Student: The target is a DUF3316 domain-containing protein: MKKLLSLAAILAVVPAVSYAQYDNIYGNGGVHTAMYASEAEAVAEGNQIMEQLNAKQSHELVFDLRTPHKKLVHDSVKIYDSEVEVNQVEDTSGNMMYQGFVNVEYRFSRFD

The starting antibody Fv, numbered sequentially along each chain, is: VH: EVQLQESGPGLVKPGGSLSLSCAASGFTFSSSKMSWVRQTPERGLEWVAYIRFAGSASYAPSTVKGRFTVSRDNAKNTLYLQMNSLTSEDTAVYYCAARDGDIIGAFSYWGQGTLVTVSS VL: DIQMTQSPASLSASVGDRVTITCRASENVDDLVAWYQQKPGKSPKLLVYNADRLEEGVPSRFSGSGSGTDFSLTISSLQPEDFATYYCQHRDGPVWTFGSGTKLEIK

This is the structural model for those sequences.
Amino acid sequence: MKKLLSLAAILAVVPAVSYAQYDNIYGNGGVHTAMYASEAEAVAEGNQIMEQLNAKQSHELVFDLRTPHKKLVHDSVKIYDSEVEVNQVEDTSGNMMYQGFVNVEYRFSRFD
Amino acid sequence: EVQLQESGPGLVKPGGSLSLSCAASGFTFSSSKMSWVRQTPERGLEWVAYIRFAGSASYAPSTVKGRFTVSRDNAKNTLYLQMNSLTSEDTAVYYCAARDGDIIGAFSYWGQGTLVTVSS
Amino acid sequence: DIQMTQSPASLSASVGDRVTITCRASENVDDLVAWYQQKPGKSPKLLVYNADRLEEGVPSRFSGSGSGTDFSLTISSLQPEDFATYYCQHRDGPVWTFGSGTKLEIK
Repeated sequence: MKKLLSLAAILAVVPAVSYAQYDNIYGNGGVHTAMYASEAEAVAEGNQIMEQLNAKQSHELVFDLRTPHKKLVHDSVKIYDSEVEVNQVEDTSGNMMYQGFVNVEYRFSRFD
Repeated sequence: EVQLQESGPGLVKPGGSLSLSCAASGFTFSSSKMSWVRQTPERGLEWVAYIRFAGSASYAPSTVKGRFTVSRDNAKNTLYLQMNSLTSEDTAVYYCAARDGDIIGAFSYWGQGTLVTVSS
Repeated sequence: DIQMTQSPASLSASVGDRVTITCRASENVDDLVAWYQQKPGKSPKLLVYNADRLEEGVPSRFSGSGSGTDFSLTISSLQPEDFATYYCQHRDGPVWTFGSGTKLEIK
């Protein structure tokens, strides 16, 4: 339970910011791996990135996931689900390679 | 127009197996995350399985208990549910459901449902 | 496991009445709560997502509210076509949970 320091006097002067002034935005995004000749390597890096993302705090996630430059509630970024996808791609020389993509479902809050 | 159509009704004896399919049209299937949800008058709506873009899946642990497998064929726009070791508790209407775009907490599209009856 | 306690189990009301159905989560679920309408013999229809966002094509007499643990669906002026069963639903990561339903009967 919250302490009495969140008393009515605080509520009367400064409304509860987390409920009245935020807009919650849900989105999809993610992070690509490097390109590999081996599908197994793309999967392995994808799983590593996914583990890293799921361990990060909100202030770290802003460097990996698209969020607005202004009005972001910086402690609001949260991952709800993730999955590693692997696709065949062409490198700049035309060689067929594999690249992972860590698909992420996440939320952030933005000030109105 | 989004359409989800489950396979026709099925009757199976206890201990048996049944495979359901759901044909999808009117949206980009490979960009949609999908679910199976079942319903009885006594228990209401009950989530069964959820499958993501690349085929990774999550299951209702107490309901499925390793007996069901959800899969998808993105080339055929079809969702599948393999049900094994069926009991009378599995008798229900089974719905195919789909998420819409960035709505991550709800299913926007539902099939008409198909009745699965498990009876001796 | 997060449980959703939906109440009431059934409700009778007259056309024009304001009706409120509630759903309580056993733990904080942020605002990832949805409401569905299901008429007899039909599949569920999404009404509200993210606690208070109205799905496209849903009449404006429907509204949702709440965050954290306490959520409600309100019909501001009940119409005869609103006879149905209503379900709340939440998502917690990979796990999806439906409430037990509220049967709304029109007098």

All structures and outcomes here are computed, with each substitution's effect inferred from the predicted interface rather than measured.

Does heavy F53Y make the antibody bind better?

Tutor: No, predicted binding stays about the same. Like phenylalanine, tyrosine rests against target Glu85 and Asn103 while its backbone hydrogen-bonds to target Glu83. The added hydroxyl finds no partner.

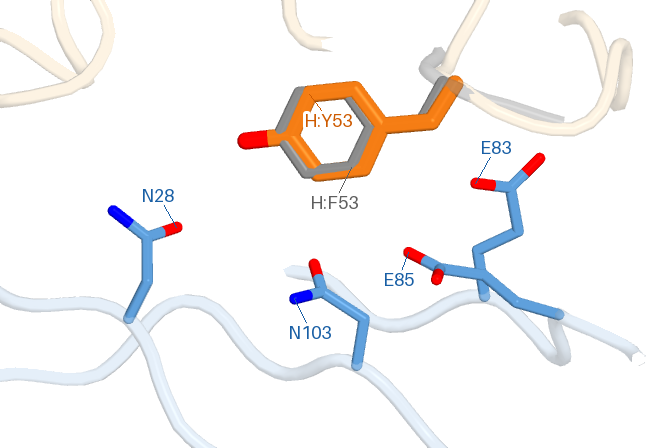
Heavy F53Y near target Glu83, Glu85 and Asn103, with the old side chain gray, the new one orange and target residues blue. Here and below, any dashes link polar atoms that lie close in one sampled model; the text follows the consensus of the predictions, so the two can differ.

Student: How should heavy F53R rank against the parent sequence?

Tutor: Above it, in the predictions. Arginine keeps the backbone bond and trades ring packing for a salt bridge with target Glu85. A positive charge probably suits this acidic strand better than a neutral ring. This becomes the parent sequence.

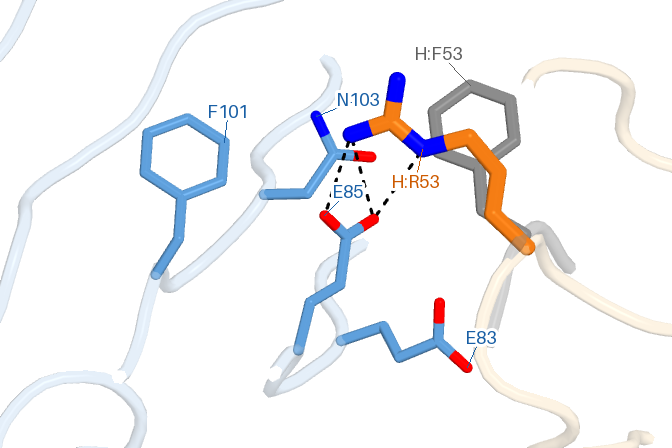
Heavy F53R near target Glu83 and Glu85.

Student: Imagine heavy K33N + G55R + S56N. How would affinity compare?

Tutor: Predicted affinity is lower. Heavy Lys33 loses its salt bridge to target Glu105 and hydrogen bond to target Asn103. Heavy Asn56 still bonds to target Glu83, but the backbone bonds from heavy 53, 55 and 56 disappear. Either region could be responsible.

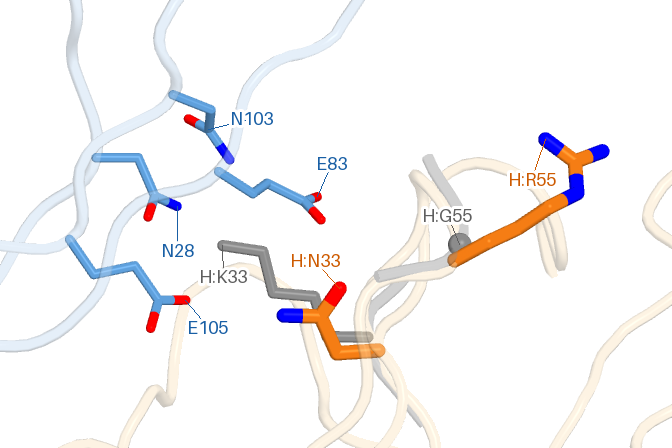
Heavy K33N and G55R near target Glu83, Asn103 and Glu105.

Student: Does heavy K33L + R52A with light D31N improve binding?

Tutor: No, predicted binding is far worse, with no reliable placement on the target. Leucine and alanine cannot replace the salt bridges from heavy Lys33 to target Glu105 and heavy Arg52 to target Asp81. That is a plausible cause, though light Asp31, which bonds to target Asn24 and Tyr26, also changes.

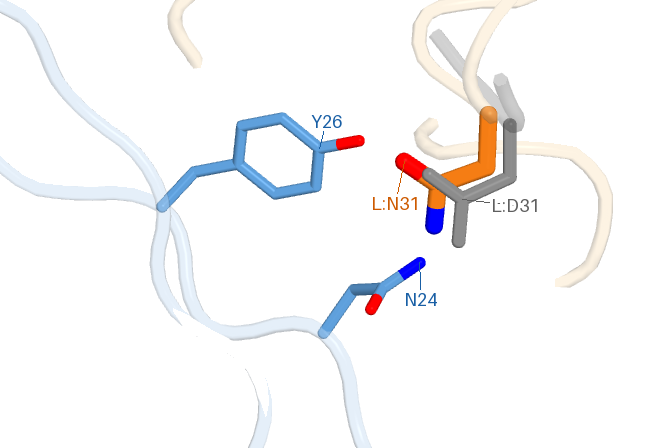
Light D31N near target Asn24 and Tyr26, with the variant laid onto the earlier pose.

Student: Where does heavy A54M rank?

Tutor: Below the parent sequence in predicted binding. Methionine keeps alanine's contacts with target Glu83 and Glu85. Elsewhere, light Arg53 gains a salt bridge to target Asp23 and light Asp31 stops packing against target Asn24. These contacts don't clearly explain the drop.

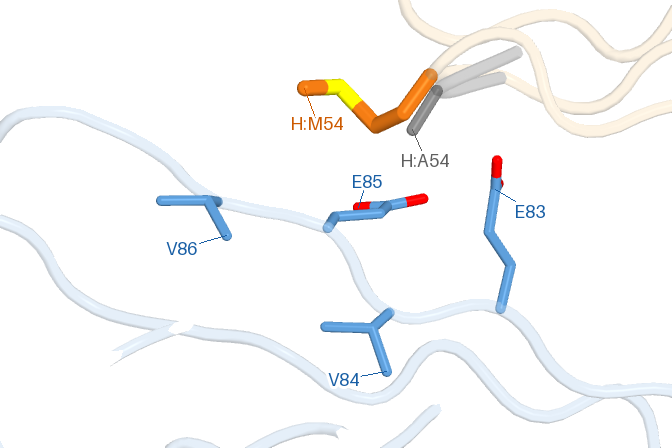
Heavy A54M near target Glu83 and Glu85.

Student: Suppose we take heavy R99N + I104F with light R53N. What happens to affinity?

Tutor: Predicted affinity is roughly unchanged. Heavy 99 gives up its salt bridge to target Glu105, and light 53 loses only a marginal contact. Heavy Phe104 keeps isoleucine's packing on target Tyr26, Tyr80 and Glu105 and reaches target Gly27 and Tyr106 too, perhaps offsetting the loss. The parent sequence stays.

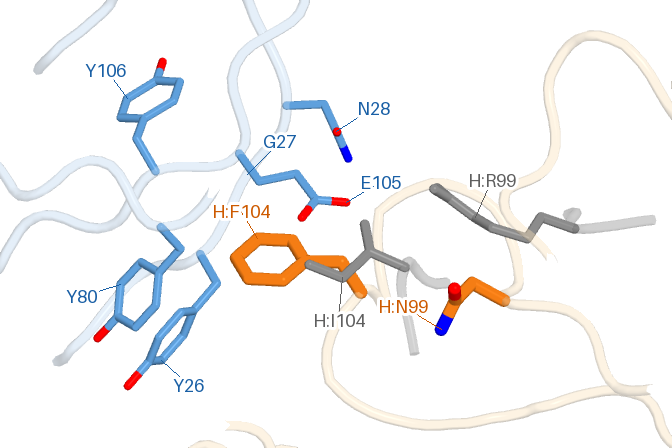
Heavy I104F and R99N near target Tyr26, Tyr80, Glu105 and Tyr106.

Student: Does heavy R52D + S56M with light R91Y bind better?

Tutor: No, it is predicted to bind far worse, and its pose is uncertain. Heavy Arg52 and light Arg91 both pair with target Asp81 in the parent sequence. This round removes both charges and introduces an acid, which likely repels. It also removes the heavy Ser56 hydroxyl beside target Glu83.

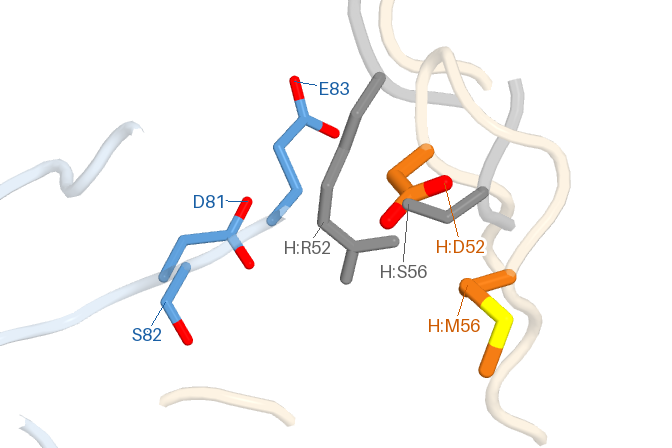
Heavy R52D and S56M near target Asp81 and Glu83.

Student: How does heavy R53P rank?

Tutor: Lower, by prediction. Both the salt bridge to target Glu85 and the backbone bond to target Glu83 vanish. Proline has neither a charge nor a backbone NH, and it may also bend the loop.

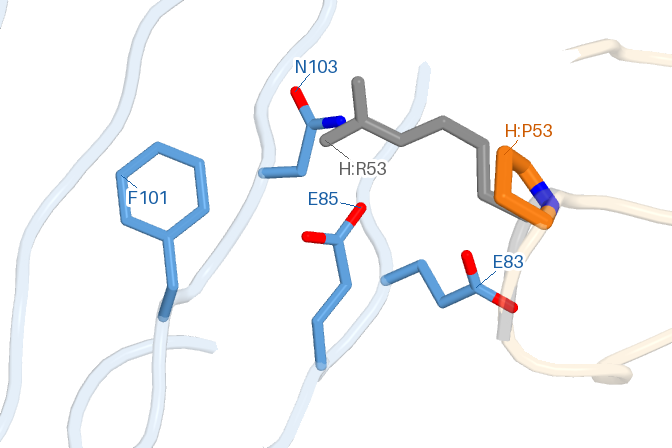
Heavy R53P near target Glu83 and Glu85.

Student: Picture heavy R99K with light V29I + G93D. How does affinity compare?

Tutor: Predicted affinity is higher, making this the parent sequence. Heavy Lys99 keeps the salt bridge to target Glu105, and light 29 stays out of steady contact. Light Asp93 packs against target Tyr80, which glycine only grazes, though it sits near the like-charged target Asp81. Light Asp30 also packs on that tyrosine, losing its salt bridges to target Lys78 and Arg107. The added packing may help, but no substitution can be credited alone.

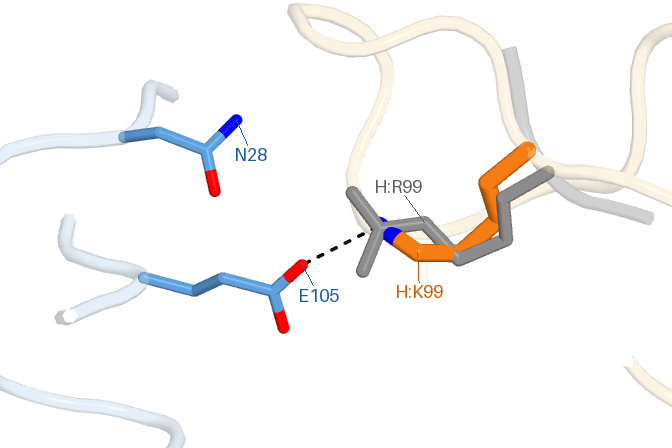
Heavy R99K near target Asn28 and Glu105.

Student: Is binding better with heavy Y50R + A54Y + S56Y?

Tutor: No, predicted binding is far worse, and the antibody shifts. The new tyrosines leave target Glu83, with heavy 54 reaching target Val43 and Val86, and heavy 56 reaching target Asn47 and Met50. Heavy Arg50 finds no steady partner, while heavy Lys33 swaps target Glu105 for Asp81. The rings may be too bulky for the original fit.

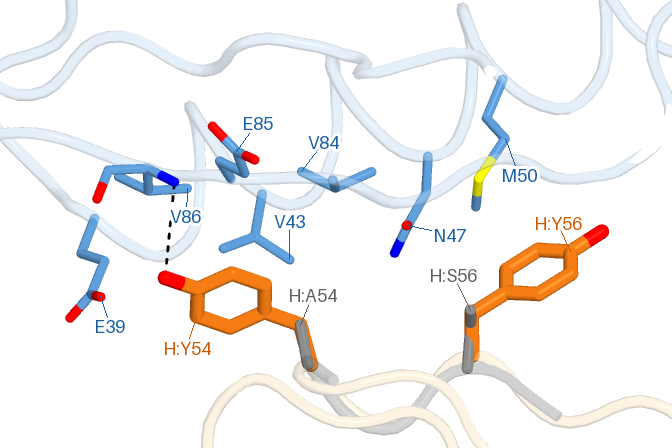
Heavy A54Y and S56Y near target Val43, Asn47, Met50 and Val86, with the old binder laid onto the new pose.

Student: How would you rank heavy D102E with light D30N + D31P?

Tutor: Below the parent sequence, as modelled. Heavy 102 remains peripheral. Light 30 loses its hydrogen bond to target Tyr80, and light 31 its bonds to target Asn24 and Tyr26. Some packing survives, so the lost polar contacts are the likelier cause.

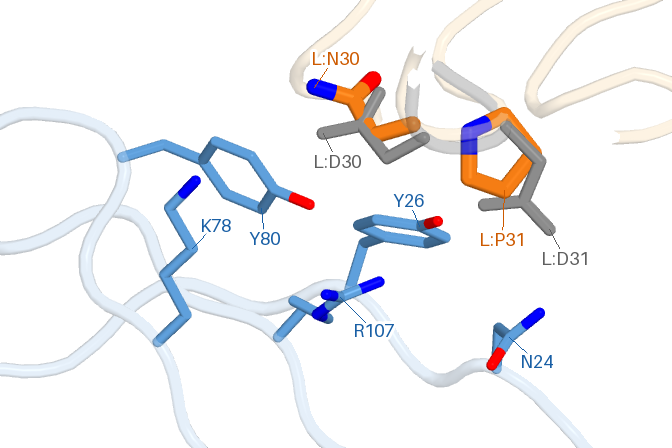
Light D31P and D30N near target Asn24, Tyr26 and Tyr80.

Student: Imagine changing only heavy R53E. What of affinity?

Tutor: It is predicted to fall. Glutamate keeps the backbone bond and gains a hydrogen bond to target Asn103, but puts negative charge beside target Glu83 and Glu85. Heavy Lys33 also loses its salt bridge. With the neutral rings trailing arginine earlier, this suggests that charge matters here.

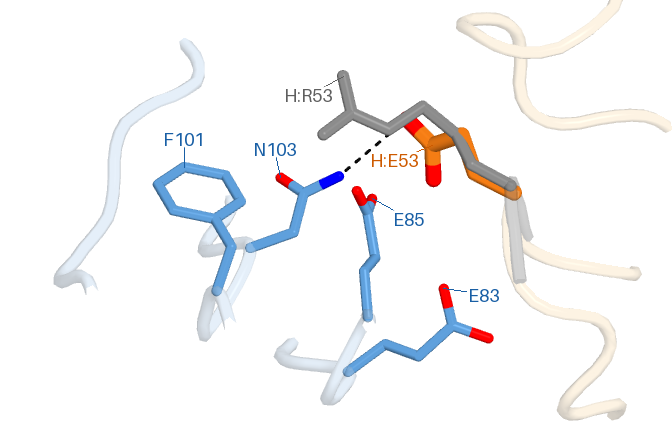
Heavy R53E near target Glu83, Glu85 and Asn103.

Student: Does heavy Y50R with light R91K + D93V help binding?

Tutor: No, predicted binding is worse. Light Val93 removes a like-charge pairing and heavy 50 stays marginal, but light Lys91 loses arginine's salt bridges to target Asp81 and Glu105. Arginine's longer reach and broad charged tip may be needed to span them. Heavy Lys33 also rearranges, pairing with target Asp81.

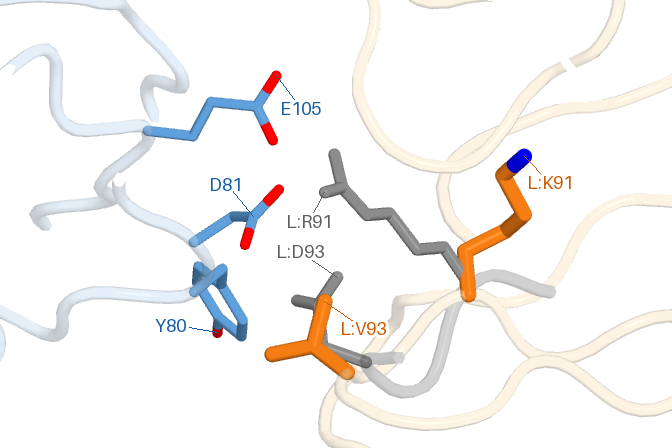
Light D93V and R91K near target Tyr80, Asp81 and Glu105.

Student: Where does heavy R53V + K99R with light D93E rank?

Tutor: Lower, in the predictions. Heavy Val53 touches target Glu85 but cannot form a salt bridge, the likeliest cost given the earlier rounds. Heavy Arg99 still pairs with target Glu105, and light Glu93 remains near the like-charged target Asp81.

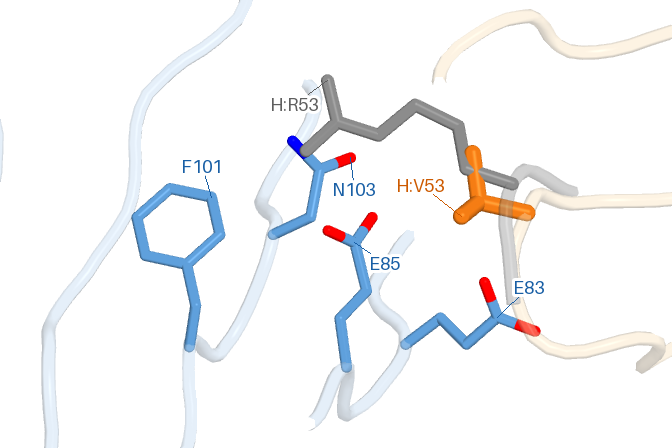
Heavy R53V near target Glu83 and Glu85.

Student: Consider heavy I104R with light D31N + R53A. How would affinity compare?

Tutor: Predicted affinity is far lower. Heavy 104 loses its packing on target Tyr26, Tyr80 and Glu105, suggesting this partly aromatic patch prefers a hydrophobic side chain. Light Asn31 holds target Tyr26 but releases Asn24, and light Ala53 drops a salt bridge to target Asp23, so the blame may be shared.

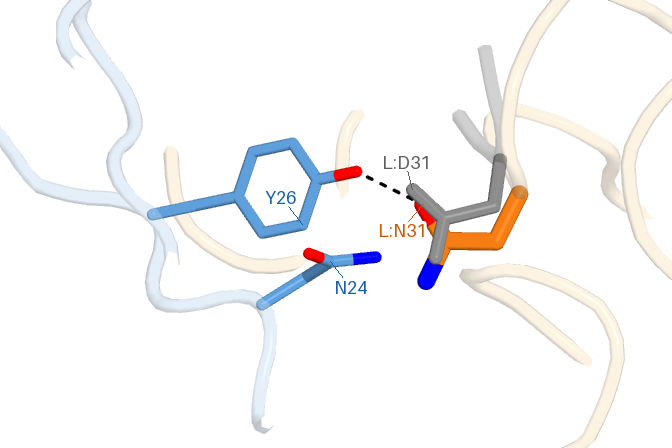
Light D31N near target Asn24 and Tyr26.

Student: Does heavy K33T with light D30N + D93V bind better?

Tutor: No, it is predicted to bind worse. Heavy Thr33 loses lysine's hold on target Asn103 and Glu105, probably being too short as well as uncharged. Light Asn30 only brushes target Tyr80, and heavy Arg53 loses its backbone bond. Light Val93 packs on target Tyr80 and Asp81, apparently without compensating.

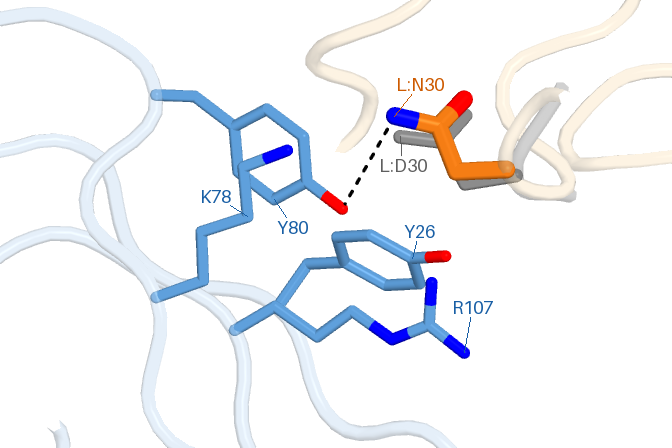
Light D30N near target Tyr80 and Arg107.

Student: Which design is best overall?

Tutor: The one carrying heavy F53R + R99K and light V29I + G93D. Its predicted binding is far better than the start's, with a confidently modelled interface.

Its sequence is: VH: EVQLQESGPGLVKPGGSLSLSCAASGFTFSSSKMSWVRQTPERGLEWVAYIRRAGSASYAPSTVKGRFTVSRDNAKNTLYLQMNSLTSEDTAVYYCAAKDGDIIGAFSYWGQGTLVTVSS VL: DIQMTQSPASLSASVGDRVTITCRASENIDDLVAWYQQKPGKSPKLLVYNADRLEEGVPSRFSGSGSGTDFSLTISSLQPEDFATYYCQHRDDPVWTFGSGTKLEIK

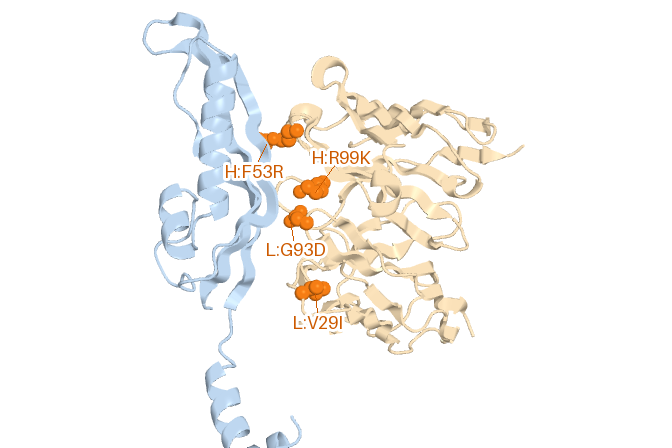
The final complex, with the target pale blue, the binder pale orange and side chains that differ from the start as orange spheres.

Student: What does this target want from a binder?

Tutor: The predictions favor positive charges facing its acidic strands: heavy Arg53 for target Glu85, heavy Arg52 and light Arg91 for target Asp81, and heavy Lys33 and Lys99, along with light Arg91, for target Glu105. They favor small residues at heavy 54 to 56, whose backbone grips target Glu83. Around target Tyr26 and Tyr80, they favor hydrophobic packing from heavy 104 and light Leu32, with hydrogen bonds from light Asp30 and Asp31.

They disfavor proline or an acid at heavy 53, bulk at heavy 54, a charge at heavy 104, and stripping the basic residues around target Asp81. Only heavy 53 and 54 are varied alone, so the other preferences are less certain.